# Recognizing an acidic strand and its neighboring helix

A surface that mixes carboxylates with hydrophobic side chains poses an awkward problem: a partner must cover the nonpolar groups without leaving buried charges or backbone amides unpaired. The toxin component of an Actinomycetota toxin-antitoxin system presents such a strand beside a helix, and the binder is a nanobody. All structures and binding effects here are computed and would need testing at the bench.

Target sequence: MKIHESARKHGVADEDIVHAIDHALVIDDIGEEPDRWLVLGPDRAANMLEVVVLTTVEGTQLAIHAMRMRPAYEQLLRS

Starting nanobody: EVQLLESGGGEVQPGGSLRLSCAASGFSIEPLKMSWYRQAPGKQREWVSVISYGDKTKYAESVKGRFTISRDNAKNTLYLQMSSLRAEDTAVYYCAKKIKLPPGGYTRDKTYWGQGTLVTVKP

Numbering is sequential along each chain, with no antibody scheme, and residues belong to the binder unless marked as the target's. Each round is compared with the template, the best design so far, and substitutions carry forward only where stated.

## The CDRs along the target strand

Round 1 combines E30F in CDR1 with I99E in CDR3, and predicted binding is much weaker. E30 only grazes target Y73, whereas I99 rests against target V26 and D28. The variant has no reliable pose. A carboxylate beside target D28 plausibly causes repulsion, though neither substitution is isolated.

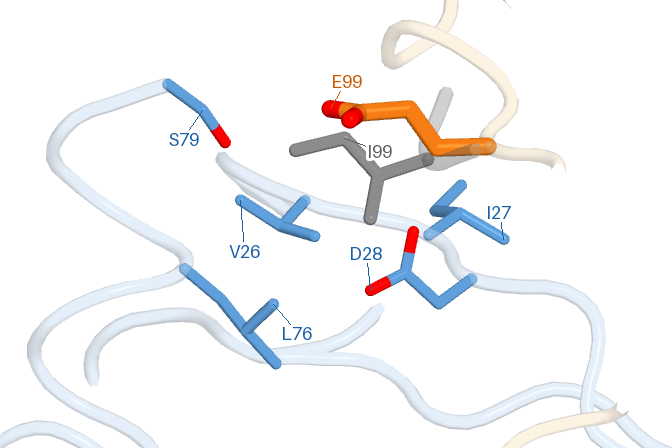
I99E near target V26, D28 and L76, with the old side chain gray, the new one orange and target residues blue. Throughout, dashed lines are the polar contacts of just the one model drawn; the text goes by what most predictions agree on, which may be fewer bonds.

In round 2, K58W and Y112R are expected to reduce affinity sharply. Tryptophan cannot keep the salt bridge from CDR2's K58 to target E32, while arginine adds charge where CDR3's Y112 skims target Q75, L76 and R78. The resulting complex is too uncertain to apportion the loss.

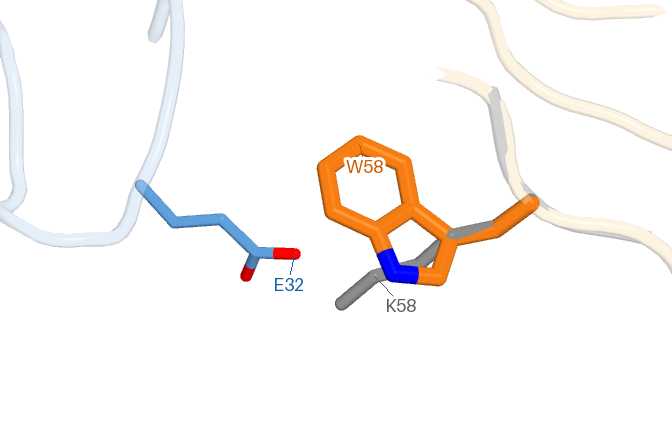
K58W laid onto the template's pose, beside target E32.

Round 3 pairs S52G with K98L, and predicted binding is greatly reduced. S52 in CDR2 brushes target I30 and G31, and K98 in CDR3 hardly reaches target D28. These marginal contacts do not explain why the variant lacks a dependable pose.

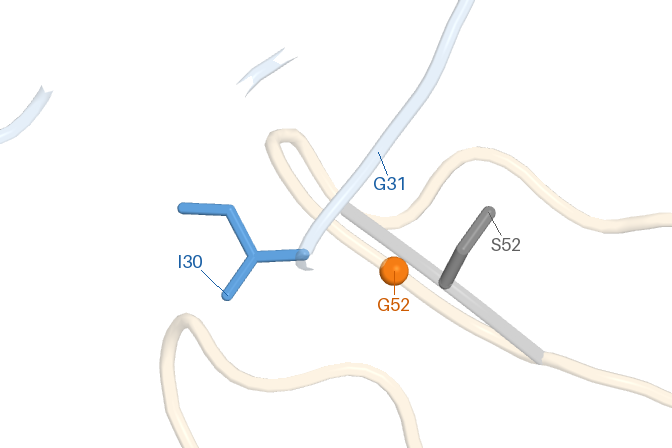
S52G beside target I30 and G31.

P102F, in round 4, is predicted to diminish binding. The CDR3 proline covers target A24 through I27. Phenylalanine gains a backbone hydrogen bond to target L25 but covers only that residue and target I27. I99 and K100 also lose packing, suggesting that the bulky ring disturbs the loop's fit.

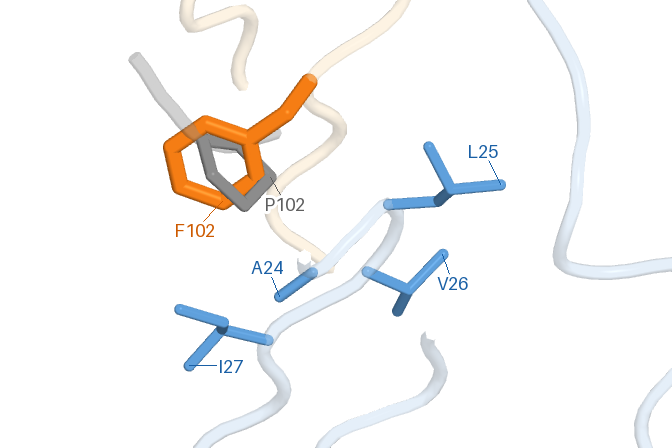
P102F against target A24, L25, V26 and I27.

Round 5 makes K98T, and predicted binding is improved. Both residues make only glancing contact with target D28, so the contacts offer no explanation. A β-branched threonine may favor an extended CDR3 backbone. K98T enters the template.

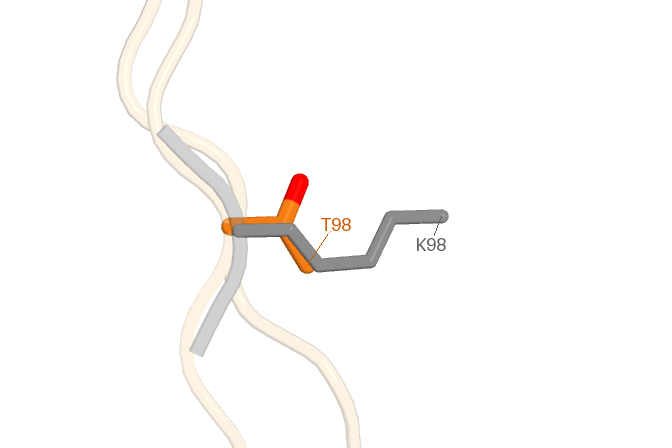
K98T, with no target residue close enough to draw.

## The loops flanking the strand and helix

Round 6 introduces P31Y and L101V, which are expected to enhance affinity. Both positions remain peripheral, with Y31 brushing target I30 and V101 target L25. Elsewhere, S28 in CDR1 gains a backbone hydrogen bond to target A72, perhaps reflecting better seating on the helix. Both substitutions are kept.

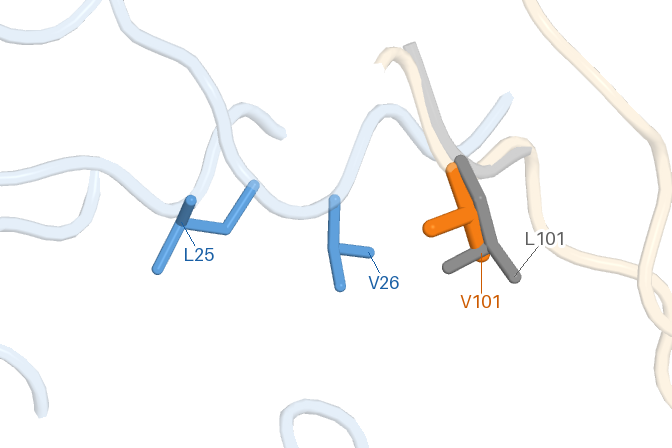
L101V near target L25 and V26.

With S28V and Y112M in round 7, predicted binding is far weaker. Both original residues meet the helix: S28 bonds to target A72, and Y112 now leans on target L76. The variant cannot be placed confidently. Valine could distort the backbone bond, or methionine could replace the ring poorly.

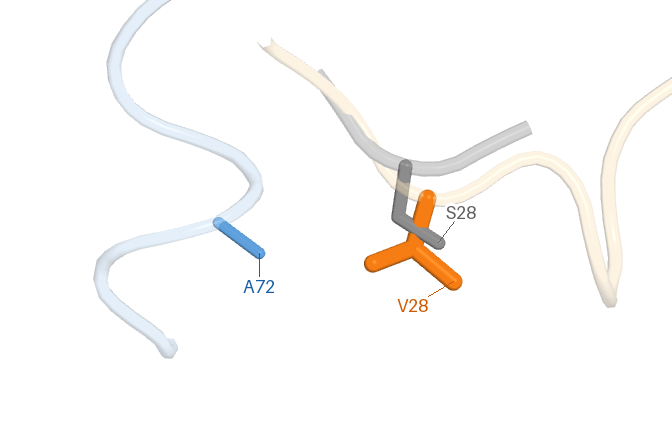
S28V beside target A72.

Round 8 tries S52G with V101L, and predicted binding is reduced. Glycine loses serine's faint contact with target G31, while the restored leucine meets target S79 instead of grazing target L25. Greater CDR2 flexibility is a possible cost, but the two effects cannot be separated.

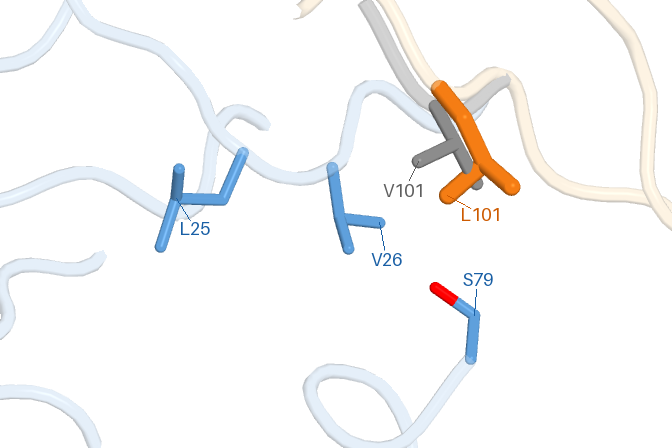
V101L near target L25, V26 and S79.

## The center of the site

S52W and K97H, in round 9, are predicted to diminish binding greatly. Tryptophan adds packing against target G31 and E32, but histidine replaces K97's salt bridge to target D28 with a hydrogen bond. Although K33 and K58 gain contacts, E1, V2 and F27 lose theirs on the helix, suggesting that the binder tips away from it.

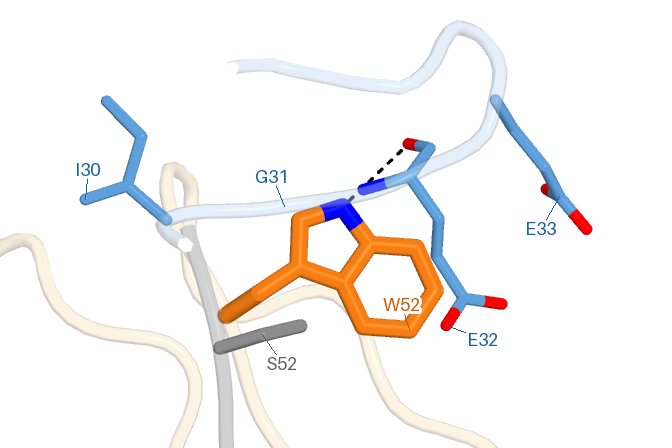
S52W beside target I30, G31, E32 and E33.

Round 10 makes I99W, and predicted binding is much reduced. Tryptophan keeps isoleucine's contacts with target V26 and D28 and also reaches target Y73 and L76. However, V2 and F27 change partners, and S28 loses its bond to target A72. The large ring seems to displace its neighbors along the helix.

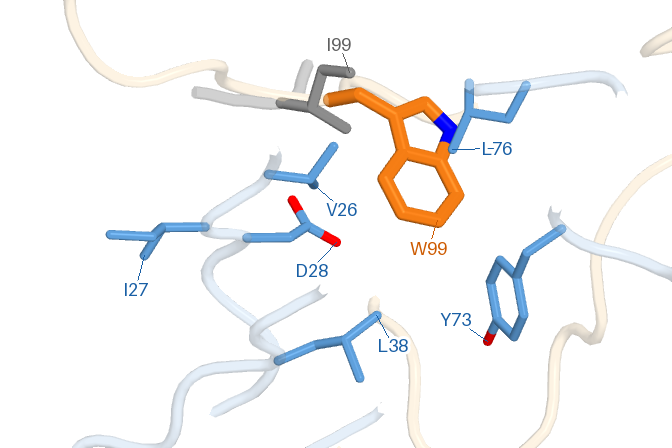
I99W among target V26, D28, Y73 and L76.

In round 11, Y53G and Y112S are expected to reduce affinity severely. Y53 in CDR2 pairs with the backbone of target I30 and lies against target I30 and R36, while Y112 covers target L76. No trustworthy pose emerges, plausibly because aromatic surface is removed from both strand and helix contacts.

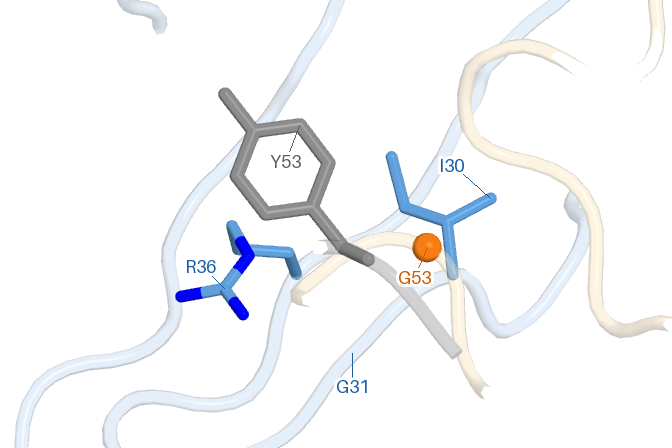
Y53G near target I30, G31 and R36.

Round 12 tests Y53E alone, and predicted binding is much weaker. Glutamate retains the backbone bond and packing partners and even adds a salt bridge to target R36. Yet K56 now lies close to that same positive charge. This repulsion, or the loss of the broad aromatic face, may outweigh the new ion pair.

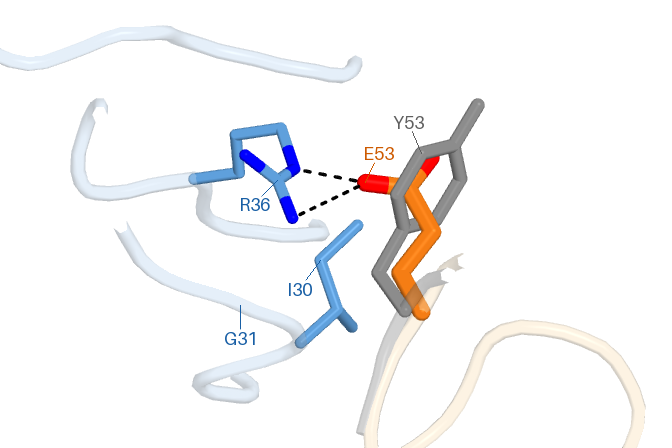
Y53E near target I30, G31 and R36.

## CDR1 and CDR3 across the strand

Round 13 combines K33H and P102M, and predicted binding is sharply reduced. K33 in CDR1 forms salt bridges with target D29 and E32, while P102 covers target A24, L25 and I27. The variant's placement is uncertain. Mostly neutral histidine probably serves the acids poorly, although methionine may contribute to the loss.

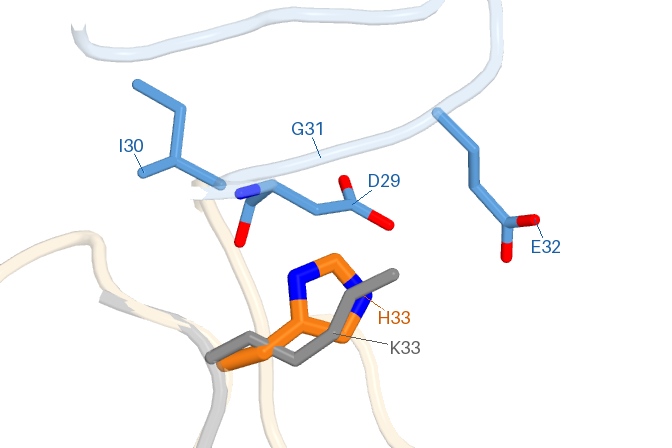
K33H beside target D29, I30, G31 and E32.

L32M and T98N, in round 14, leave predicted binding far weaker. L32 sits against target Y73, and T98 scarcely meets target D28. Without a credible pose, looser packing by methionine and the loss of β-branching at position 98 are only conjectures.

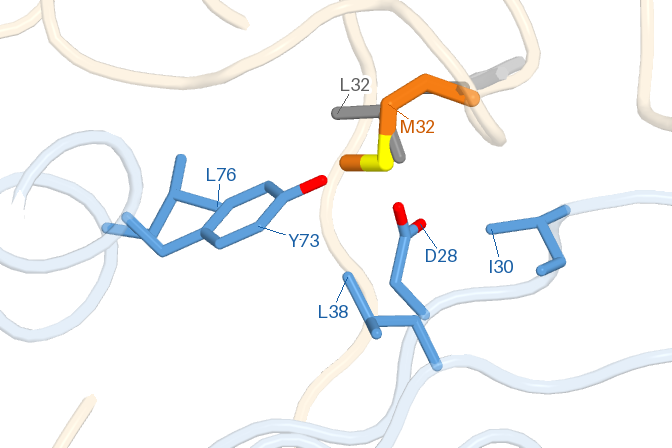
L32M among target I30, L38, Y73 and L76.

Round 15 brings F27V and K100S, which are predicted to diminish binding substantially. V27 keeps phenylalanine's contact with target L76 and adds target Y73. K100 pairs with the backbone of target I27 and lies along target I27 and W37, whereas S100 bonds to target D28 and D29. New CDR1 contacts appear, but K33 loses target E32, I99 loses target V26 and P102 loses target A24, suggesting a slipped strand register.

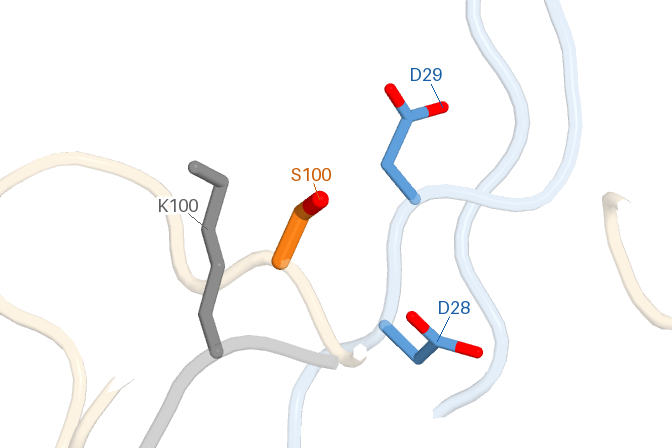
K100S near target D28 and D29, with the old binder laid onto the new pose.

With I99A and Y112W in round 16, predicted binding is greatly reduced. Alanine removes most of the side chain covering target V26 and D28, and tryptophan enlarges the one against target L76. A cavity or crowding could be responsible, but no convincing pose is available to distinguish them.

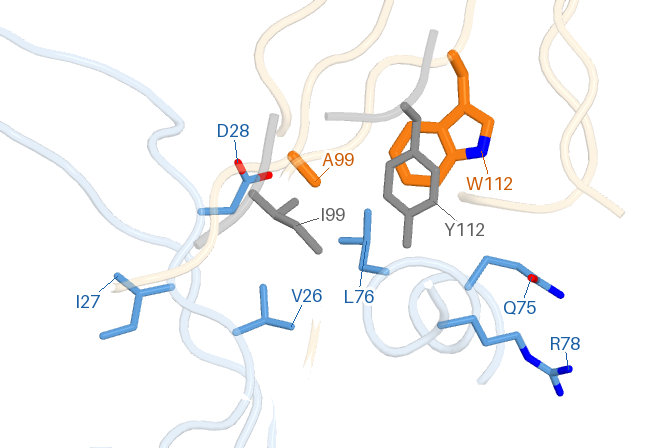
I99A and Y112W near target V26, D28, Q75 and L76.

Round 17 makes P102V and P103V, which are predicted to boost binding. V102 retains proline's packing against target A24, L25 and I27 and adds a backbone hydrogen bond to target L25, plausibly through the amide hydrogen that proline lacks. Phenylalanine makes this bond too, but sacrifices packing. Position 103 has no persistent target contact before or after, and its share is unknown. Both substitutions join the template.

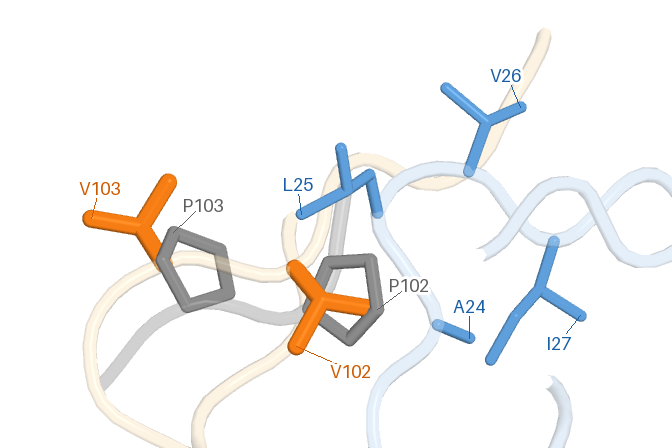
P102V and P103V beside target A24, L25, V26 and I27.

In round 18, K33Y is expected to reduce affinity markedly. Tyrosine keeps the packing against target D29 and I30 and adds target G31, but forfeits the salt bridges to target D29 and E32. K58 picks up target E32, apparently without compensating. As with histidine, the missing positive charge is a likely cause.

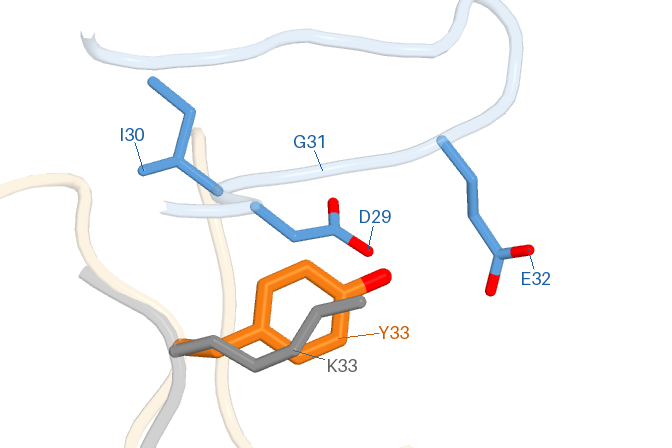
K33Y beside target D29, I30, G31 and E32.

## The interface as a whole

The best design is the template from round 17, carrying P31Y, K98T, L101V, P102V and P103V. Its predicted binding is much stronger than the starting nanobody's, and its interface is modelled with confidence.

Final nanobody: EVQLLESGGGEVQPGGSLRLSCAASGFSIEYLKMSWYRQAPGKQREWVSVISYGDKTKYAESVKGRFTISRDNAKNTLYLQMSSLRAEDTAVYYCAKTIKVVVGGYTRDKTYWGQGTLVTVKP

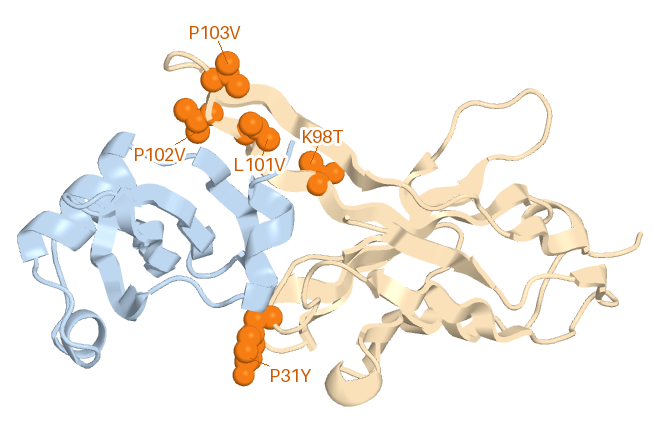
The final complex, with the target pale blue, the binder pale orange and side chains that differ from the start as orange spheres.

The predictions favor a binder that pairs backbone with backbone: V102 with target L25, K100 with target I27, Y53 with target I30, and S28 with target A72. They favor lysines facing the acids, K33 for target D29 and E32 and probably K97 for target D28. Packing appears best with an aromatic residue at 53 and moderately sized, branched aliphatic residues at 99 and 102, while F27 and L32 cover the helix. Threonine is preferred to lysine at 98.

The predictions disfavor removing the charge at 33, placing an acid at 53 or possibly 99, and putting large rings at 99 or 102. An added contact tends not to help when it costs an existing salt bridge, backbone bond or close fit.